# Designing an antibody against a DjlA N-terminal domain

This site on the co-chaperone DjlA N-terminal domain-containing protein from Spirosomataceae posed a problem of mixed chemistry. Its helices and loops set acidic and basic side chains beside hydrophobic ones, so an antibody Fv had to cover nonpolar surface while accommodating the nearby charges. All structures and binding outcomes described here were computed, not measured.

Target sequence: MLAFYQQLGKVFYGIAHVDGTVRFDEVEKLDTIVKNHWLPLEDTFDEFDTDSAYQIEIVFSWLNENDWDQSSILSDFKDYIKEHPKLFSKANRQLIYDTAEQIAESFHGMNKKEKSYLIELGHLLDD

Starting Fv: VH: QVQLQESGPGLVKPSETLSLTCTVSGYSDRVLVYYNWIRQPFGKGLEWMGYINVVGITNFNPSLKNRVTISRDTSKNQFSLKLSSVTAADTAVYYCARIERPEIKVYWGQGTTVTVSS VL: DIQMTQSPSSLSASVGDRVTITCRASQDISNNLNWYQQKPGKAPKLLIYYADTLQSGVPSRFSGSGSGTDYTFTISSLQPEDIATYFCQQRKNGTMTFGGGTKLEIK

This is the structural model for those sequences.
């Protein structure tokens, strides 16, 4: 489960950083989504009695602090999906896409780079 | 080709529940798909009523004040609308629609007219 | 709850004219705006999504632009087959609202 949430932190960083800069509105949107949507799911997945869904934000923040290059994130995510199909239920795939879309919508609207990233992500999740 | 067809009674009495079914065919399995009900009073604009996705999560137009229920029967490739406590204001053409994302594609049914009259 | 104000409600133009229709949202919709064409007795047809992206098979005379709350739909050179009612539609945050429509007629 920790690796799953860490992968989601990378994916959400990728959409937020696609323009080269992560905005405060995008960080705040992610925090809200993790608290409202991802943390409640831990009760159905948590074997370790921990708040591991916060790994989404921990990884996101680390990548942002280090200005990480996002270019390989979706290719790595594709491999992770293939290796862990049981973690990618239809409900999880829907929530992943909706989270990424809400991040893209949180600042100045969806530009060409954000549209392209979401299209690629959607194809990975719709397999 | 993706095809949608609405079915149900064309006449409903005031205060009763309007019930429609949409049968969907010709689609490939997709996850990012939203099955919608949209209505149009004669000579007027379109009103989105709600959707259901492939895992059964629903979202509804707040202006319909919880009168709307949308459900799926995946074994029959159908989704259904129930609109409770109807009045004459609910007289409209009712469309079902499949909306695919992220590259938006919209497939509409032909529409079915529902009249609310005593 | 996001309201869409579409103008004008009706429009007459000649073949070859440039036609412009506008929609204003009650709040920022971040380019989550679609344009539909509806001919009498038929279901609507999607022409443009994400404010400016043409649907496959839609003629290039159709275009969209705008951002934030203000969006514009343009037909660069009106053709006789473009007689229809046009609707904008927002879908930000999972809800959908249509504009009131613009009935386009040929003079």
């Amino acid at each position: 489960m920790l690796a799953f949430y860490q992968q989601l932190g990378k994916v959400f960083y990728g959409i937020a950083h696609v323009d080269g800069t992560v905005r405060f509105d995008e960080v705040e949107k992610l925090d809200t989504i993790v608290k409202n949507h991802w943390l409640p799911l831990e009760d159905t997945f948590d074997e370790f009695d921990t708040d591991s869904a916060y790994q989404i934000e921990i990884v996101f923040s680390w990548l942002n602090e280090n200005d990480w290059d996002q270019s390989s994130i979706l290719s790595d995510f594709k491999d992770y999906i293939k290796e862990h199909p049981k973690l990618f239920s239809k409900a999880n795939r829907q929530l992943i896409y909706d989270t990424a879309e809400q991040i893209a919508e949180s600042f100045h609207g969806m530009n060409k780079k954000e549209k392209s990233y979401l299209i690629e992500l959607g194809h990975l999740l719709d397999d | 080709q993706v095809q949608l067809q609405e079915s149900g009674p064309g006449l409903v009495k005031p205060s009763e529940t309007l019930s429609l079914t949409c049968t969907v065919s010709g689609y490939s399995d997709r996850v990012l798909v939203y099955y919608n009900w949209i209505r149009q009073p004669f000579g007027k604009g379109l009103e989105w009523m709600g959707y259901i996705n492939v895992v059964g999560i629903t979202n509804f137009n707040p202006s319909l004040k919880n009168r709307v229920t949308i459900s799926r029967d995946t074994s029959k490739n159908q989704f259904s609308l129930k609109l409770s406590s109807v009045t004459a204001a609910d007289t409209a053409v009712y469309y079902c629609a499949r909306i695919e994302r992220p590259e938006i594609k919209v497939y509409w049914g032909q529409g079915t007219t529902v009249t609310v009259s005593s | 709850d996001i309201q869409m104000t579409q103008s004008p409600s009706s429009l007459s133009a000649s073949v070859g004219d440039r036609v412009t229709i506008t929609c204003r949202a009650s709040q920022d919709i971040s380019n989550n705006l679609n344009w539909y064409q509806q001919k009498p007795g038929k279901a609507p047809k999607l022409l443009i999504y994400y404010a400016d992206t043409l649907q496959s098979g839609v003629p290039s005379r159709f275009s969209g632009s705008g951002s934030g709350t203000d969006y514009t739909f343009t037909i660069s050179s009106l053709q006789p087959e473009d007689i229809a009612t046009y609707f904008c539609q927002q879908r930000k945050n999972g809800t959908m609202t249509f504009g009131g429509g613009t009935k386009l007629e040929i003079k």

Numbering is sequential along each chain. Antibody residues are marked heavy or light, and all others belong to the target.

## Heavy CDR1 and the light-chain loops

The first mutant combined Y to M at heavy position 34, S to R at light position 30 and T to Q at light position 53. Heavy Y34 had hydrogen-bonded to Q94 and D98, light S30 had bonded to the backbones of E105 and M110, and light T53 had grazed K115. Predicted binding was greatly diminished, and the start remained the working design. No reliable pose emerged, and the loss could not be assigned to any one substitution.

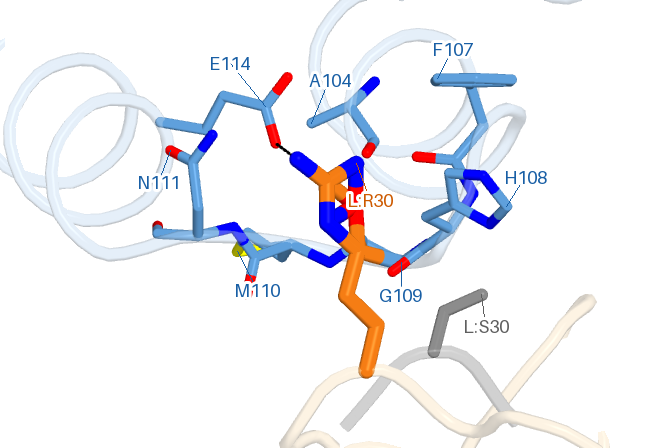
S to R at light position 30 near H108, G109 and M110, with the old side chain gray, the new one orange and target residues blue. In every panel, a dashed line is a polar contact in that particular model; some don't hold up in repeat predictions, and the text doesn't count them.

N to D at light position 93 replaced an amide that had brushed E105. Against the working design, this mutant won on predicted affinity and was kept. The new carboxylate lay near the like charge of E105, so local contacts did not explain the gain. A salt bridge that appeared elsewhere, between heavy D29 and K90, may have contributed.

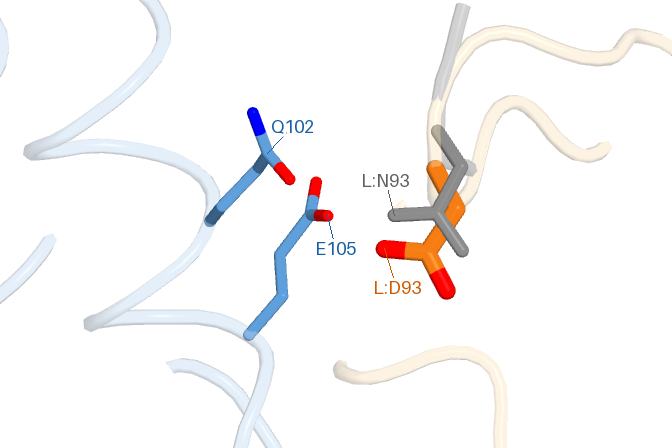
N to D at light position 93, with Q102 and E105.

R to D at light position 91 reversed a charge that had paired with E101. Taken alone, this substitution was predicted to make binding far weaker, and it was dropped. The aspartate only grazed E105. Trading a salt bridge for another acid beside an acidic surface was the likely cause.

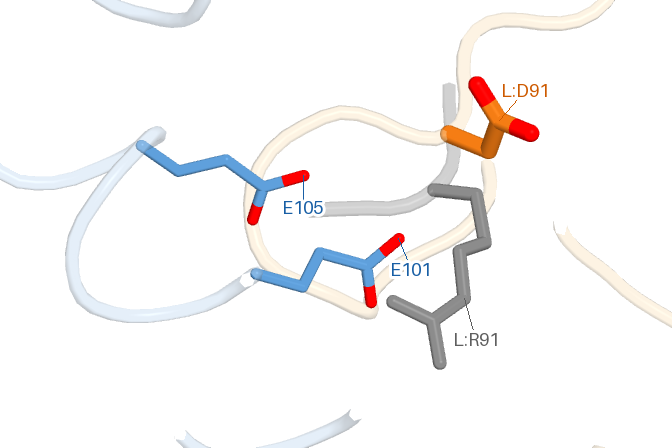
R to D at light position 91, with E101 and E105.

D to E at light position 28 lengthened a side chain that had rested against H108. Modelled affinity stood about level with that of the working design, which kept its aspartate. The glutamate scarcely met H108, suggesting that this contact mattered little.

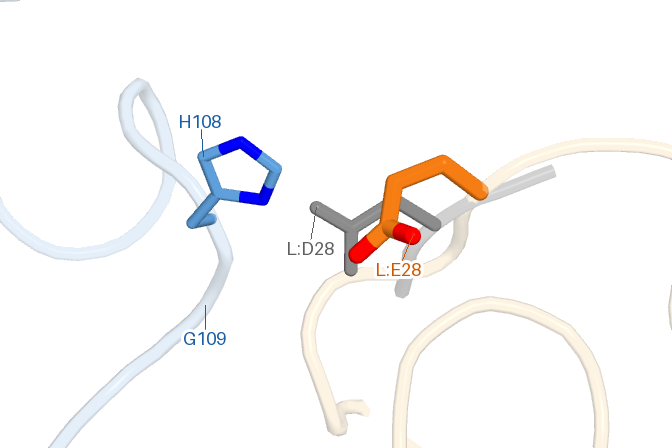
D to E at light position 28, with H108 and G109.

## Heavy CDR3 beside Y97 and E101

The next mutant examined R to W at heavy position 101, where arginine had formed a salt bridge with the target's E101. Computed binding was sharply diminished, and arginine stayed. The complex could not be modelled with confidence, so a poor fit of the bulky indole was only a possible explanation.

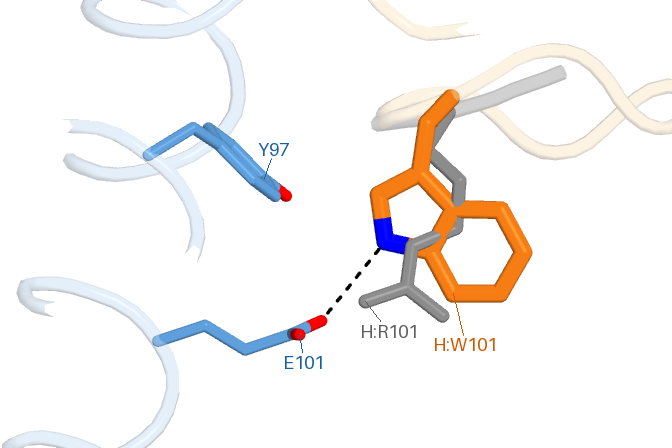
R to W at heavy position 101, with the target's Y97 and E101.

R to F at heavy position 101 replaced the same salt-bridging arginine with a phenyl ring. This mutant beat the working design on predicted affinity and took its place. The ring packed against Y97, and heavy P102 gained contact with H123. The position apparently suited an aromatic group smaller than indole and did not require a charge.

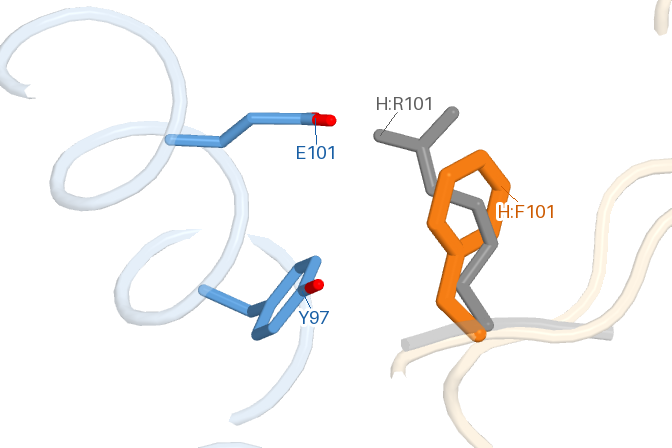
R to F at heavy position 101, with the target's Y97 and E101.

## The CDR1 loops of both chains

N to D at light position 31 added a charge where asparagine had skimmed H108, G109 and M110. On its own, the substitution was expected to loosen binding, and it was not kept. The aspartate lay against G109, but heavy E103 lost its packing with I119 and its hydrogen bond to H123. The change may have shifted how the whole Fv sat.

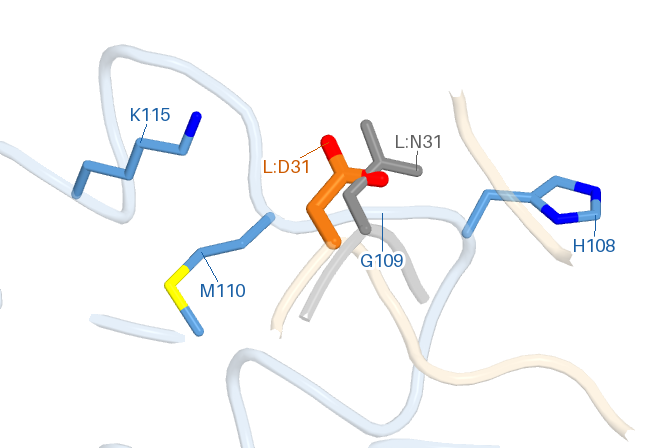
N to D at light position 31, with H108, G109, M110 and K115.

L to Y at heavy position 32 altered a residue nestled among Q94, Y97, G122 and D126, with a backbone hydrogen bond to D126. Predicted affinity stood far below that of the working design, so leucine remained. No dependable pose was found. The space that held leucine was probably too tight for a longer, rigid ring with a polar tip.

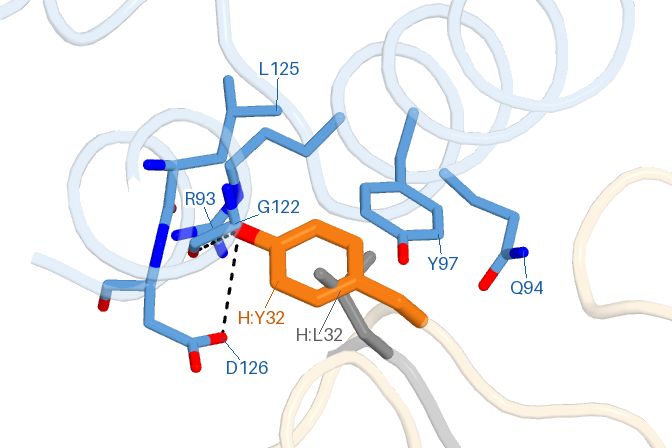
L to Y at heavy position 32, with Q94, Y97, G122 and D126.

N to Y at light position 31 enlarged the asparagine at the edge of the H108 to M110 loop. Modelled binding was diminished, and the mutant was set aside. Tyrosine reached K112, but heavy F101 left Y97, and the hydrogen bonds from heavy E103 to H123 and from light S30 to the E105 backbone disappeared. As with aspartate, a local contact seemed to come at the expense of the wider fit.

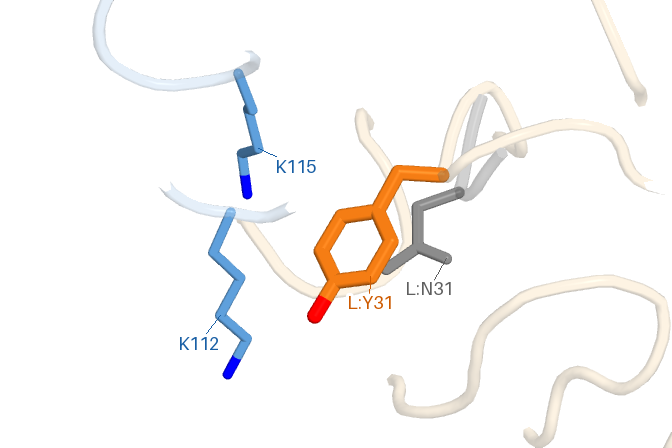
N to Y at light position 31, with K112 and K115 and the old binder overlaid on the new pose.

## Light CDR1 and CDR3 along the acidic helix

One mutant joined three light-chain substitutions: S to G at position 30, N to D at position 32 and G to K at position 94. Light S30 had bonded to the backbones of E105 and M110, light N32 had hydrogen-bonded to E105, and light G94 had lacked a steady partner. The combination won on computed affinity and became the working design.

Light K94 formed salt bridges with D98 and E101. Light G30 kept the backbone bond to M110, and light N31 gained its own bond to that backbone. Light D32 pressed against E105, close to the like charges of that residue and E101. The lysine's bridges plausibly outweighed this repulsion, but no mutant separated the three effects.

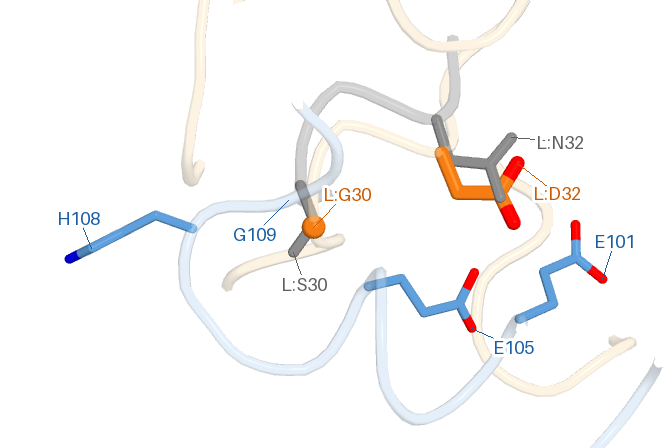
S to G at light position 30 and N to D at light position 32, with E101, E105, H108 and G109.

## Around the CDR1 loops and light CDR2

S to V at heavy position 28 changed a residue with no lasting target contact. By itself, it was predicted to leave binding about as tight as before, and serine was retained. Valine also found no partner, which probably explained the tie.

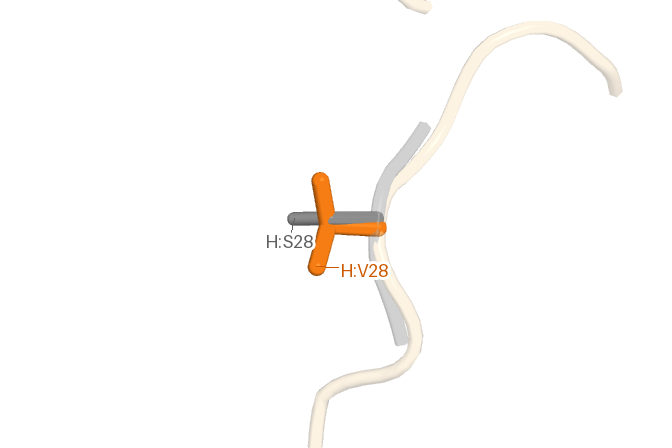
S to V at heavy position 28, with no target residue near enough to draw.

I to V at light position 29 shortened a side chain that had just reached E105. Computed affinity stood roughly level with that of the working design, which went unchanged. Valine made no steady contact, so the original touch was probably worth little.

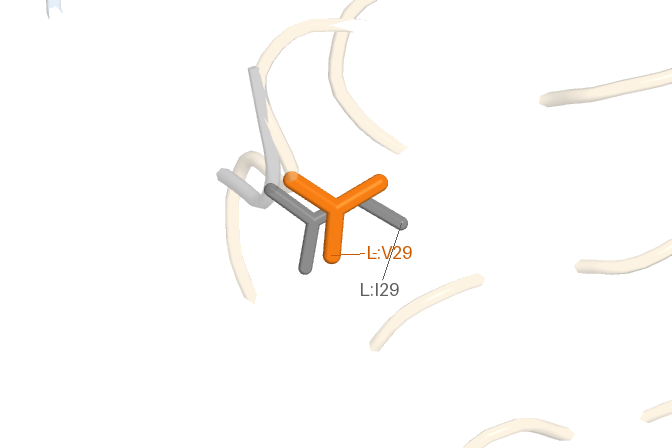
I to V at light position 29, with no target residue near enough to draw.

G to F at light position 30 added a ring where glycine had bonded, backbone to backbone, with M110. Predicted binding was diminished, and glycine stayed. Phenylalanine kept that bond and packed against E105 and G109. However, light N31 lost its packing with G109, light K92 its packing with E105, and light D93 a salt bridge it had by then formed with K29. The ring appeared to displace its neighbours.

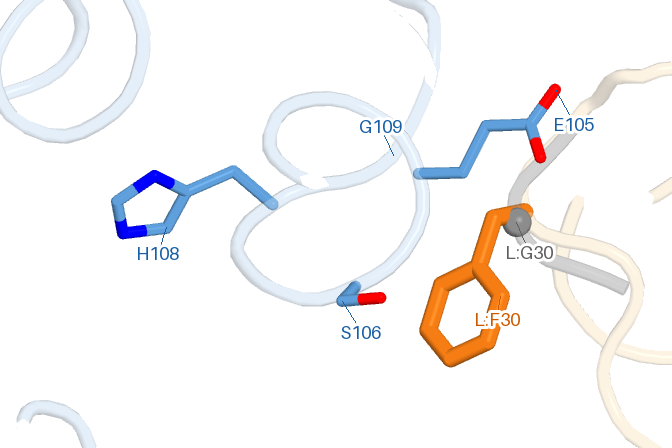
G to F at light position 30, with E105, S106, H108 and G109.

A to T at light position 51 replaced an alanine that had no persistent contact with the target. The mutant roughly tied with the working design on modelled affinity and was not adopted. Threonine likewise engaged nothing, presumably leaving the interface as it was.

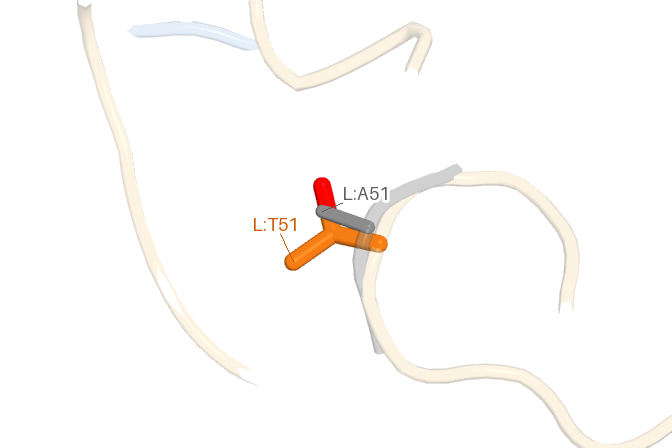
A to T at light position 51, with no target residue near enough to draw.

## The whole interface

The best design carried R to F at heavy position 101 and four light-chain substitutions: S to G at position 30, N to D at position 32, N to D at position 93 and G to K at position 94. Its interface was confidently modelled, and its predicted binding was far better than that of the start.

Best design: VH: QVQLQESGPGLVKPSETLSLTCTVSGYSDRVLVYYNWIRQPFGKGLEWMGYINVVGITNFNPSLKNRVTISRDTSKNQFSLKLSSVTAADTAVYYCARIEFPEIKVYWGQGTTVTVSS VL: DIQMTQSPSSLSASVGDRVTITCRASQDIGNDLNWYQQKPGKAPKLLIYYADTLQSGVPSRFSGSGSGTDYTFTISSLQPEDIATYFCQQRKDKTMTFGGGTKLEIK

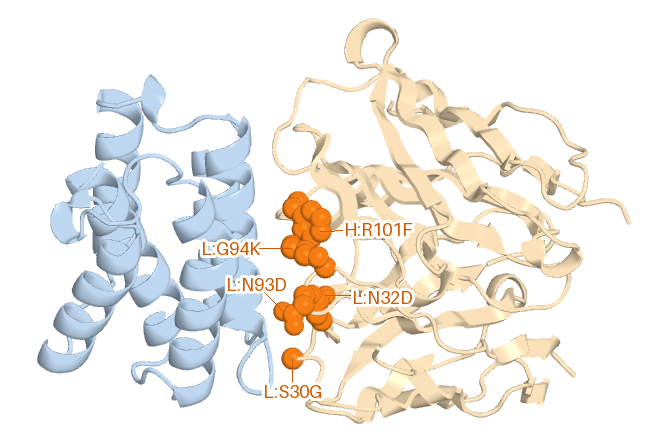
The final complex, with the target pale blue, the binder pale orange and side chains that differ from the start as orange spheres.

The predictions favored closely fitted hydrophobic side chains around Y97: leucine at heavy position 32 and phenylalanine at heavy position 101, alongside heavy P102. On the acidic helix they favored positive charge, with light R91 pairing with E101 and light K94, tested only in combination, bridging D98 and E101. Other polar pairs framed the interface, though none was tested alone: heavy R30 with D126, heavy Y34 with Q94 and D98, heavy E103 with H123, and light D52 with K115. Aspartate was preferred to asparagine at light position 93, and the M110 loop was best served by a small residue at light position 30 and asparagine at light position 31.

The predictions argued against tyrosine at heavy position 32, tryptophan at heavy position 101, aspartate at light position 91, bulk at light position 30, and aspartate or tyrosine at light position 31. Modest changes at positions with little target contact offered no predicted gain.